Side-chain swaps in a nanobody against a DUF4160 protein

The target is a bacterial DUF4160 domain-containing protein: MPTICQFHGIIIVMYLRNKEHNPPHVHAITQDFEAPFLLATGEIMEGVFPPKAKTMVKKFILKYQRELEEMWETEHYKKLPLID

The starting nanobody, numbered sequentially along its chain: QVQLQESGGGLVQAGGSLRLSCAASGNVDSIILVGWYRQAPGKERELVASISRVGGTNYADSVKGRFTISRDNAKNTVYLQMNSLKPEDTAVYYCAAEVSNGGSYYGPDDDDNIYWGQGTQVTVSS

This is the structural model for those sequences.
């Protein structure tokens, strides 16, 4: 799976790109929620996600923004360290 | 803590269909994401399809429109319906499950949260 990281019960996944024209994003997945998050800002693109988990996802995206954008463009996925 | 058993592989003619099953046991409530992977001889293992606990799906471009991933929660089983099979689909197919540690895990590289089946061979003859 193109799983990038897991922390605090949140799995960060970069789904395989299709011919859809979405801006660069990842999905954050928990037992009860899944939502896409924009790489450019770390903000949720749509749907519902617990507020504390949204903050953690944004912090992760902003810390690793360059690496995530590179993975999106090249489709060469790798795991990233979790953040505190 | 999670065990995965694949079944449904076999030999089939091009244009045929197979349905793979991935039966999960153990701590199945912790499973967040299940994926089907395949590995052909001399090639790297590649993701074919995935399904999340909330039903989100993703497919490789090479199988989109031909393969469908689905889940039966009552049986704790994930299926891969493979239609319009081609010789290039020949591979060992593996299921893998990503599990949650209930938010208590703090390690940076945690392969302990992914569990693999042993694989099932799919062979498509022309």
């Amino acid at each position: 799976m193109p799983t990038i990281c897991q922390f605090h019960g949140i799995i960060i996944v970069m789904y395989l790109r299709n011919k859809e024209h979405n801006p660069p994003h990842v999905h954050a997945i928990t037992q009860d929620f899944e939502a896409p998050f924009l790489l450019a800002t770390g903000e949720i693109m749509e749907g519902v996600f617990p507020p504390k988990a949204k903050t953690m996802v944004k912090k992760f995206i902003l810390k690793y923004q360059r690496e995530l954008e590179e993975m999106w463009e090249t489709e060469h996925y790798k795991k990233l360290p979790l953040i505190d | 803590q999670v065990q995965l058993q694949e079944s449904g592989g076999g030999l089939v003619q091009a244009g045929g269909s197979l349905r793979l099953s991935c039966a999960a046991s153990g701590n199945v409530d912790s499973i967040i994401l299940v994926g089907w992977y395949r590995q052909a001889p001399g090639k790297e293992r590649e993701l074919v399809a995935s399904i999340s606990r909330v039903g989100g799906t993703n497919y490789a471009d090479s199988v989109k429109g031909r393969f469908t991933i689905s889940r039966d929660n009552a049986k704790n089983t994930v299926y891969l319906q493979m239609n319009s099979l081609k010789p290039e689909d020949t591979a060992v197919y593996y299921c893998a499950a990503e599990v949650s540690n209930g938010g208590s895990y703090y390690g940076p590289d945690d392969d302990d949260n992914i569990y693999w089946g042993q694989g099932t061979q799919v062979t498509v003859s022309s």

Nothing here is measured in the lab; the structures and the effects on binding all come from a model.

1. We begin with p.Asn58Asp in the binder's CDR2, and computed binding holds level. Like asparagine, aspartate rests against target Tyr15 and hydrogen-bonds to the backbone of target Leu16, and it adds some packing on that leucine. The side chains have nearly the same shape, and the new charge seems tolerated. The starting sequence remains our working design.

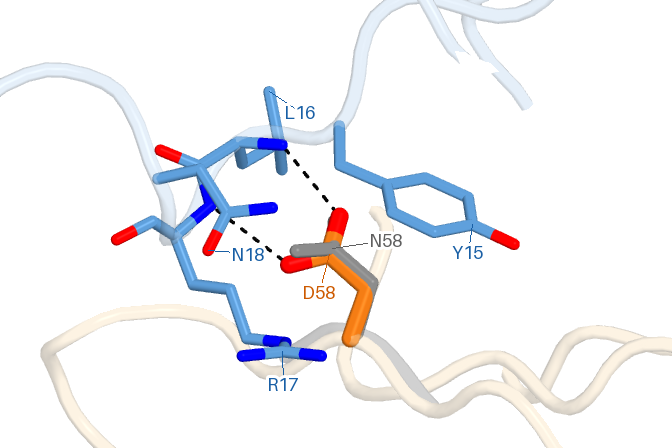
The p.Asn58Asp swap, with the old side chain gray, the new one orange, and target Tyr15, Leu16, Arg17 and Asn18 blue. These views use one predicted model apiece and draw its polar contacts as dashes; the description keeps to bonds found in a majority of the models.

2. At the same position, p.Asn58Ser ranks lower. The model cannot place this variant reliably, so we have no new contacts to inspect. Serine is shorter than asparagine and plausibly falls short of target Tyr15 and Leu16. We keep the asparagine.

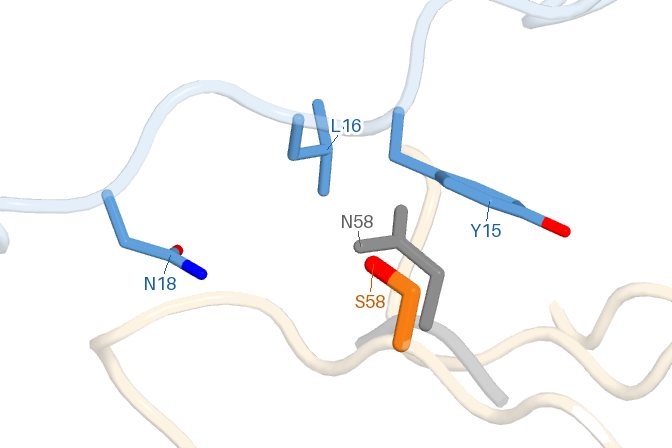
The p.Asn58Ser swap beside target Tyr15, Leu16 and Asn18.

3. With a swap in each CDR, p.Ile32Val/p.Val54Thr/p.Gly107Ala, predicted binding is weaker. In the working design, Ile32 lies against target Ile11, Ile29, Thr30 and Gln31, binder Val54 covers target Asp32, Phe33 and Glu34, and binder Gly107 has no consistent partner. The variant's placement is uncertain. Shrinking one nonpolar side chain and making another polar could both cost packing, but we cannot single out a cause, and all three swaps are dropped.

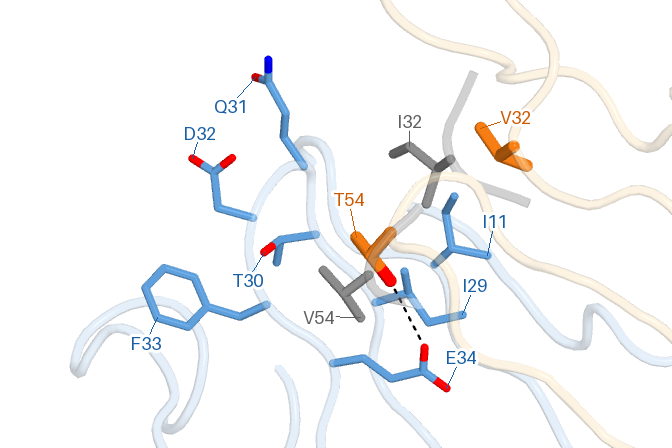
The p.Ile32Val/p.Val54Thr swaps with target Ile11 and the stretch from Ile29 to Glu34.

4. In CDR1, p.Ser30Arg leaves the ranking about where it was. The serine only grazes target Gln31, and the arginine finds no lasting contact, which suggests that this position faces mostly solvent. A hydrogen bond appears elsewhere, between binder Glu98 and target Thr3, without evident benefit. The working design stands.

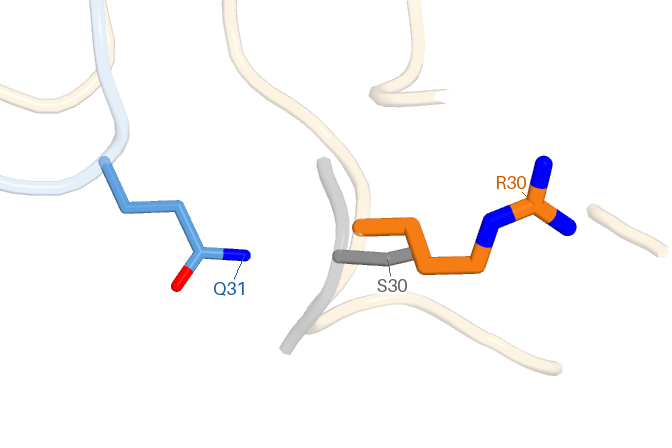
The p.Ser30Arg swap near target Gln31.

5. Also in CDR1 comes p.Ile32Met, and computed binding goes up sharply. Methionine touches the same target residues as isoleucine: Ile11, Ile29, Thr30 and Gln31. Being longer, unbranched and flexible, it may fit this partly hydrophobic patch more comfortably. Elsewhere, binder Arg53 gains a hydrogen bond to target Gln31, and binder Tyr105 and Tyr106 meet target Leu82 and Gln6, respectively. Against that, binder Asp29 loses its backbone hydrogen bond to target Gln31, and binder Glu98 leaves target Ile11. These exchanges alone do not explain so large a gain. Met32 enters the working design.

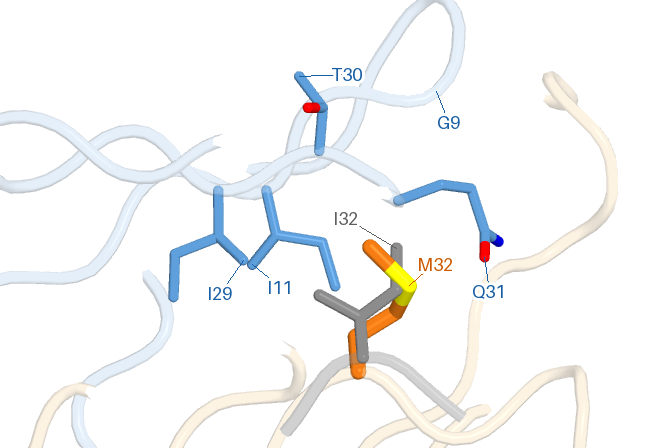
The p.Ile32Met swap among target Gly9, Ile11, Ile29, Thr30 and Gln31.

6. The CDR2 swap p.Arg53Asn is expected to reduce affinity. Arginine lies along target Gln31 and hydrogen-bonds to both its backbone and its side chain. Asparagine bonds to the backbone of target Thr30 and Gln31, but gives up the packing and the side-chain bond. Arginine's reach therefore seems to matter as well as its polarity, and it stays.

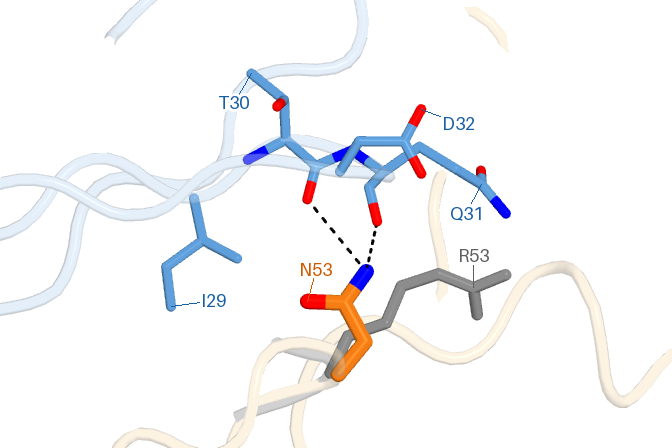
The p.Arg53Asn swap with target Ile29, Thr30, Gln31 and Asp32.

7. After p.Leu33Asp/p.Val99His/p.Tyr105Arg, the nanobody is far less likely to bind, by the model. Beforehand, Leu33 in CDR1 contacts target Met1 and Val13. In CDR3, the Val99 backbone bonds to target Gln6, and binder Tyr105 leans on target Leu82. No dependable arrangement emerges for the variant. Putting a carboxylate among nonpolar groups is a likely penalty, since it must shed water, though the other swaps may contribute. None is kept.

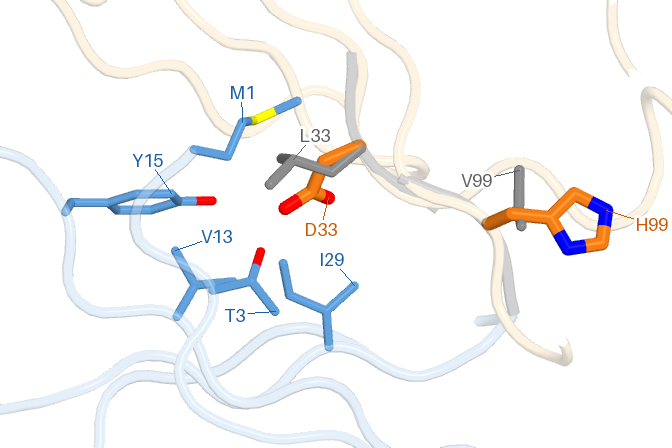
The p.Leu33Asp/p.Val99His swaps, overlaid on the earlier design's pose, with target Met1, Thr3, Val13, Tyr15 and Ile29.

8. This step makes p.Gly35Glu/p.Asn101Thr/p.Tyr106Phe, and computed binding goes down. In CDR1, Gly35 just brushes target Met1, whereas glutamate presses on target Pro2, and binder Leu33 also shifts from Met1 to Pro2. In CDR3, Thr101 keeps the backbone bond to target Gln6 without asparagine's packing. Binder Phe106 adds contact with target Thr3 but loses tyrosine's hydrogen bond to target Lys79, and binder Tyr105 leaves target Leu82. Any of these losses might matter, and we discard the set.

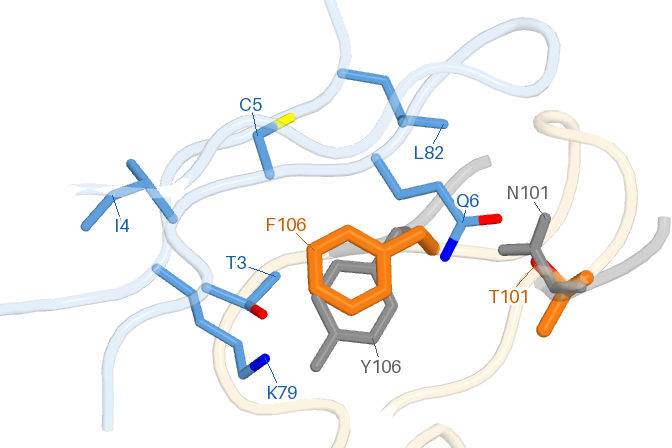
The p.Asn101Thr/p.Tyr106Phe swaps near target Thr3, Cys5, Gln6, Lys79 and Leu82.

9. Predicted binding with p.Ser100Asn, in CDR3, is essentially unchanged. Serine skims target Gln6 and Gln31, and asparagine adds only a faint touch on target Gly9, so neither appears to contribute much. Binder Arg53 loses its bond to the side chain of target Gln31 at no clear cost, hinting that packing was the more important loss in step 6. Serine stays.

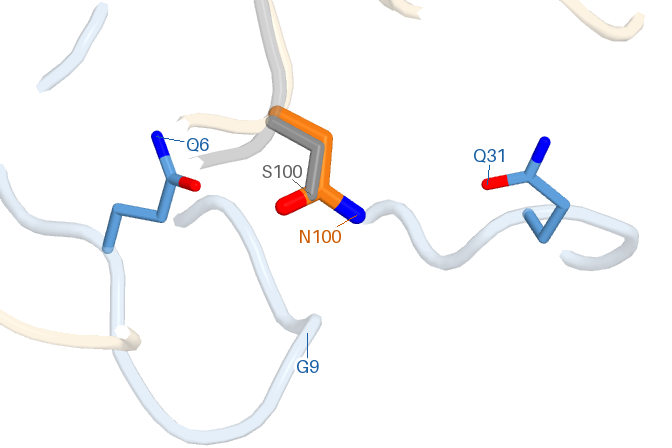
The p.Ser100Asn swap beside target Gln6, Gly9 and Gln31.

10. The combination p.Leu33Ile/p.Asn58Asp/p.Pro108Val is expected to enhance affinity. Binder Ile33 keeps target Met1 and trades target Val13 for Ile29. Binder Asp58 retains the contacts with target Tyr15 and Leu16, and now also touches Met1 and bonds to its backbone. Around that same target residue, binder Ser50 and Ser52 gain packing, and Ser50 gains a backbone bond as framework Tyr37 loses one. In CDR3, Val108 gives up proline's contact with target Pro81.

A closer fit around the target's amino terminus, whose positive charge would suit aspartate, is a reasonable explanation. Yet aspartate alone changed little in step 1, so the credit belongs to the set. All three swaps join the working design.

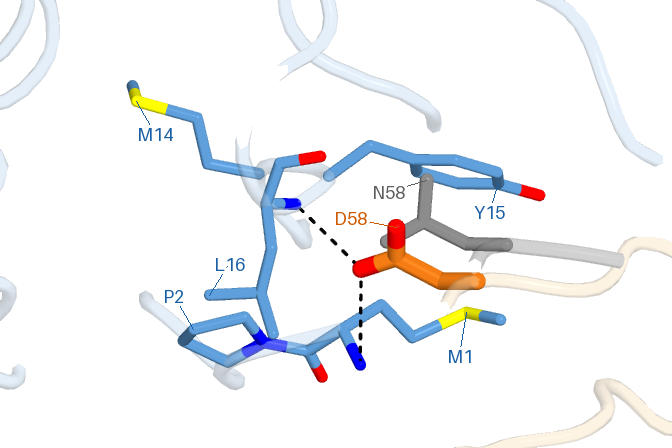
The p.Asn58Asp swap with target Met1, Pro2, Met14, Tyr15 and Leu16.

11. Next, p.Asp29Glu/p.Val99Ala/p.Tyr106Phe ranks lower. Either acid at binder position 29 scarcely reaches target Gln31. Binder Ala99 loses the backbone hydrogen bond to target Gln6, while position 106 goes from grazing Gln6 to resting on target Phe7. The salt bridge from binder Asp110 to target Lys79 also disappears. Valine favors an extended backbone, so removing it may loosen CDR3, but that swap is not isolated. The working design is unchanged.

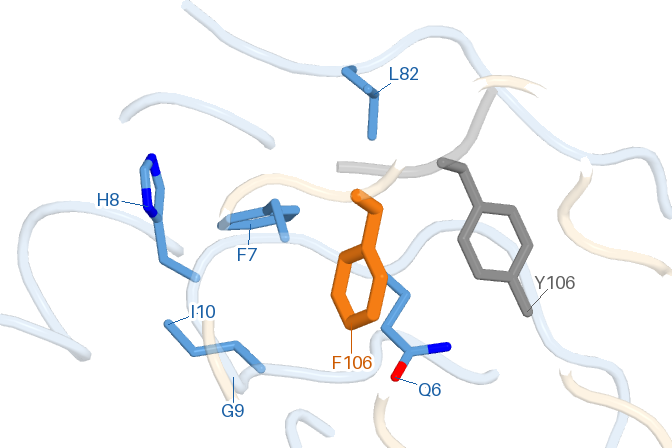
The p.Tyr106Phe swap, with the old binder overlaid on the new pose, near target Gln6, Phe7, His8 and Leu82.

12. With p.Met32Asp/p.Asp58Asn/p.Gly103Leu, predicted binding is much weaker. The model settles on no trustworthy complex, so we reason from the old contacts. Binder position 32 brings a charge to the patch around target Ile11 and Ile29, and position 58 removes one beside target Met1. In CDR3, Gly103 bonds backbone to backbone with target His8, in a geometry that leucine might resist. We cannot separate these effects, and none of the swaps goes forward.

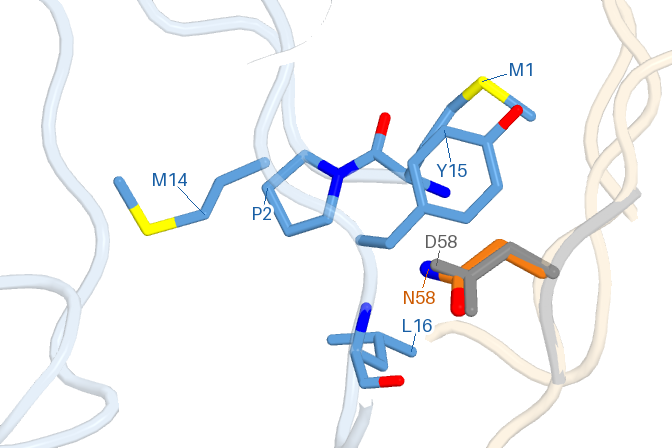
The p.Asp58Asn swap, overlaid on the earlier design's pose, with target Met1, Pro2, Tyr15 and Leu16.

13. Taken alone, p.Tyr106Phe makes no real difference to computed binding. The ring exchanges a light touch on target Gln6 for packing against target Leu82, while binder Gly103 loses its bond to target His8. The hydroxyl looks dispensable here, which suggests that the decline in step 11 involves the other swaps. We retain tyrosine.

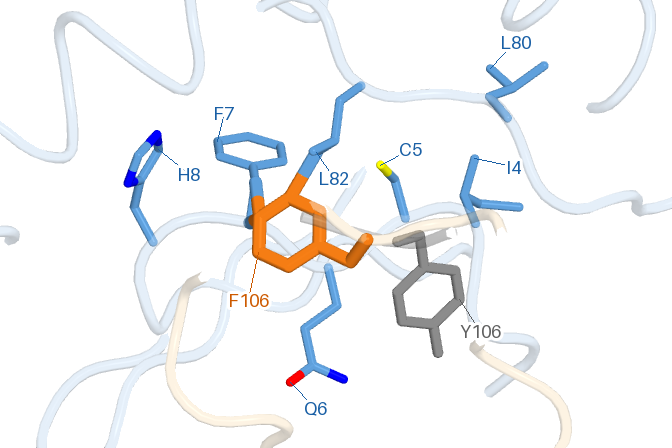
The p.Tyr106Phe swap among target Gln6, Phe7, His8, Leu80 and Leu82.

14. Back in CDR2, p.Asp58Tyr sends computed binding down steeply. Tyrosine still meets target Tyr15, but aspartate's packing and backbone bonds with target Met1 and Leu16 are gone. Binder Ile33, Leu47 and Ser50 also lose contacts with Met1, the latter two engaging Tyr15 instead. The bulky ring probably disrupts the whole fit around the target's amino terminus. Aspartate stays.

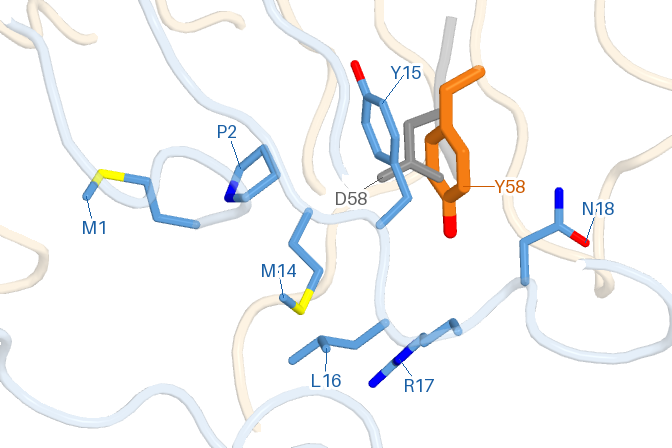
The p.Asp58Tyr swap with target Met1, Pro2 and the stretch from Met14 to Asn18.

15. The variant p.Ser50Lys/p.Asp58His/p.Tyr106His ranks far lower. Its position on the target is unresolved. In the working design, Ser50 and Asp58 both bond to the backbone of target Met1, whereas binder Tyr106 makes little contact. Lysine and histidine could crowd the terminus, and lysine could repel it, although no swap is tested separately. We carry none forward.

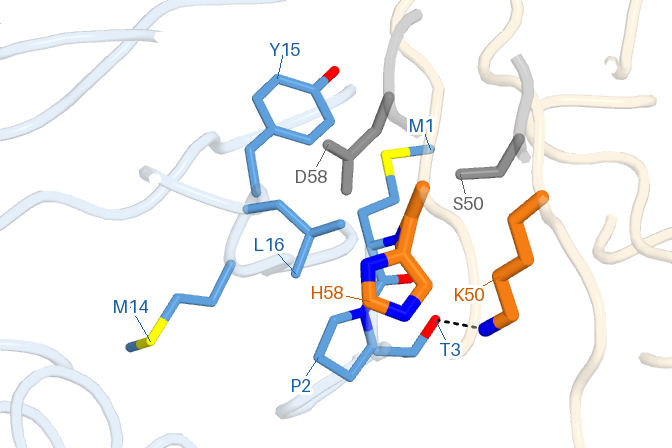
The p.Ser50Lys/p.Asp58His swaps near target Met1, Pro2, Thr3, Tyr15 and Leu16.

16. With p.Ser100Leu in CDR3, the nanobody is about as likely to bind as before, by the model. Where serine hardly reaches the surface, leucine settles against target Gln6, Gly9, Ile11 and Gln31. However, binder Gly103 loses its backbone bond to target His8, and the changes may offset each other. Serine is retained.

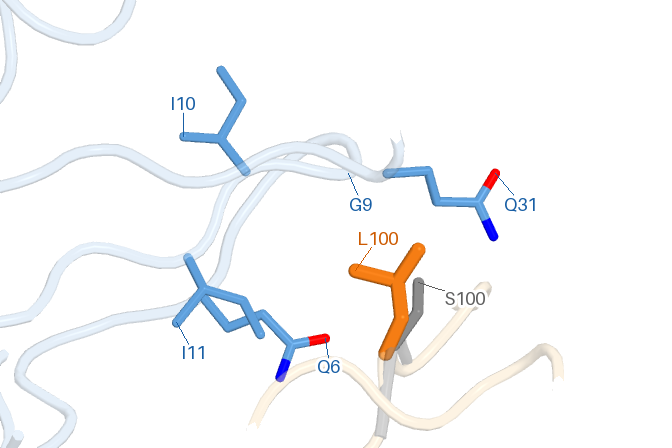
The p.Ser100Leu swap among target Gln6, Gly9, Ile10, Ile11 and Gln31.

The best design overall comes from step 10 and carries p.Ile32Met/p.Leu33Ile/p.Asn58Asp/p.Pro108Val. It ranks far higher than the start, with moderate confidence in its predicted interface.

Its sequence is: QVQLQESGGGLVQAGGSLRLSCAASGNVDSIMIVGWYRQAPGKERELVASISRVGGTDYADSVKGRFTISRDNAKNTVYLQMNSLKPEDTAVYYCAAEVSNGGSYYGVDDDDNIYWGQGTQVTVSS

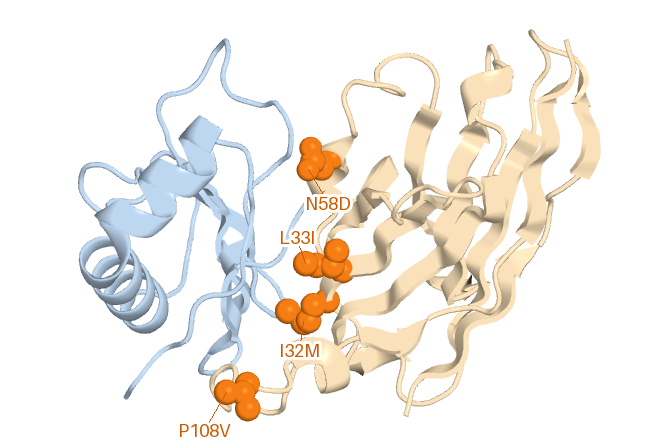
The final complex, with the target pale blue, the binder pale orange, and side chains that differ from the start as orange spheres.

So what does this target want? At the patch formed by target Ile11, Ile29, Thr30 and Gln31, the predictions favor a flexible, nonpolar methionine at binder position 32, with a long arginine at 53. Alongside, binder Val54 covers target Asp32 to Glu34, and binder Ser52 bonds to Glu34. Around target Met1, Tyr15 and Leu16, they favor nonpolar residues at binder positions 33 and 47, a small serine at 50, and a medium-sized polar residue at 58, aspartate in the best combination. CDR3 contributes backbone bonds from Val99 and Asn101 to target Gln6, and a salt bridge from binder Asp110 to target Lys79.

The predictions argue against shortening binder Arg53, or making position 58 as small as serine or as large as tyrosine. Less certainly, since the swaps came in groups, they disfavor acids at binder positions 32 and 33 and lysine at 50. Positions 30, 100 and 106 tolerate the single swaps tried, but even where those add contact, predicted binding is no stronger.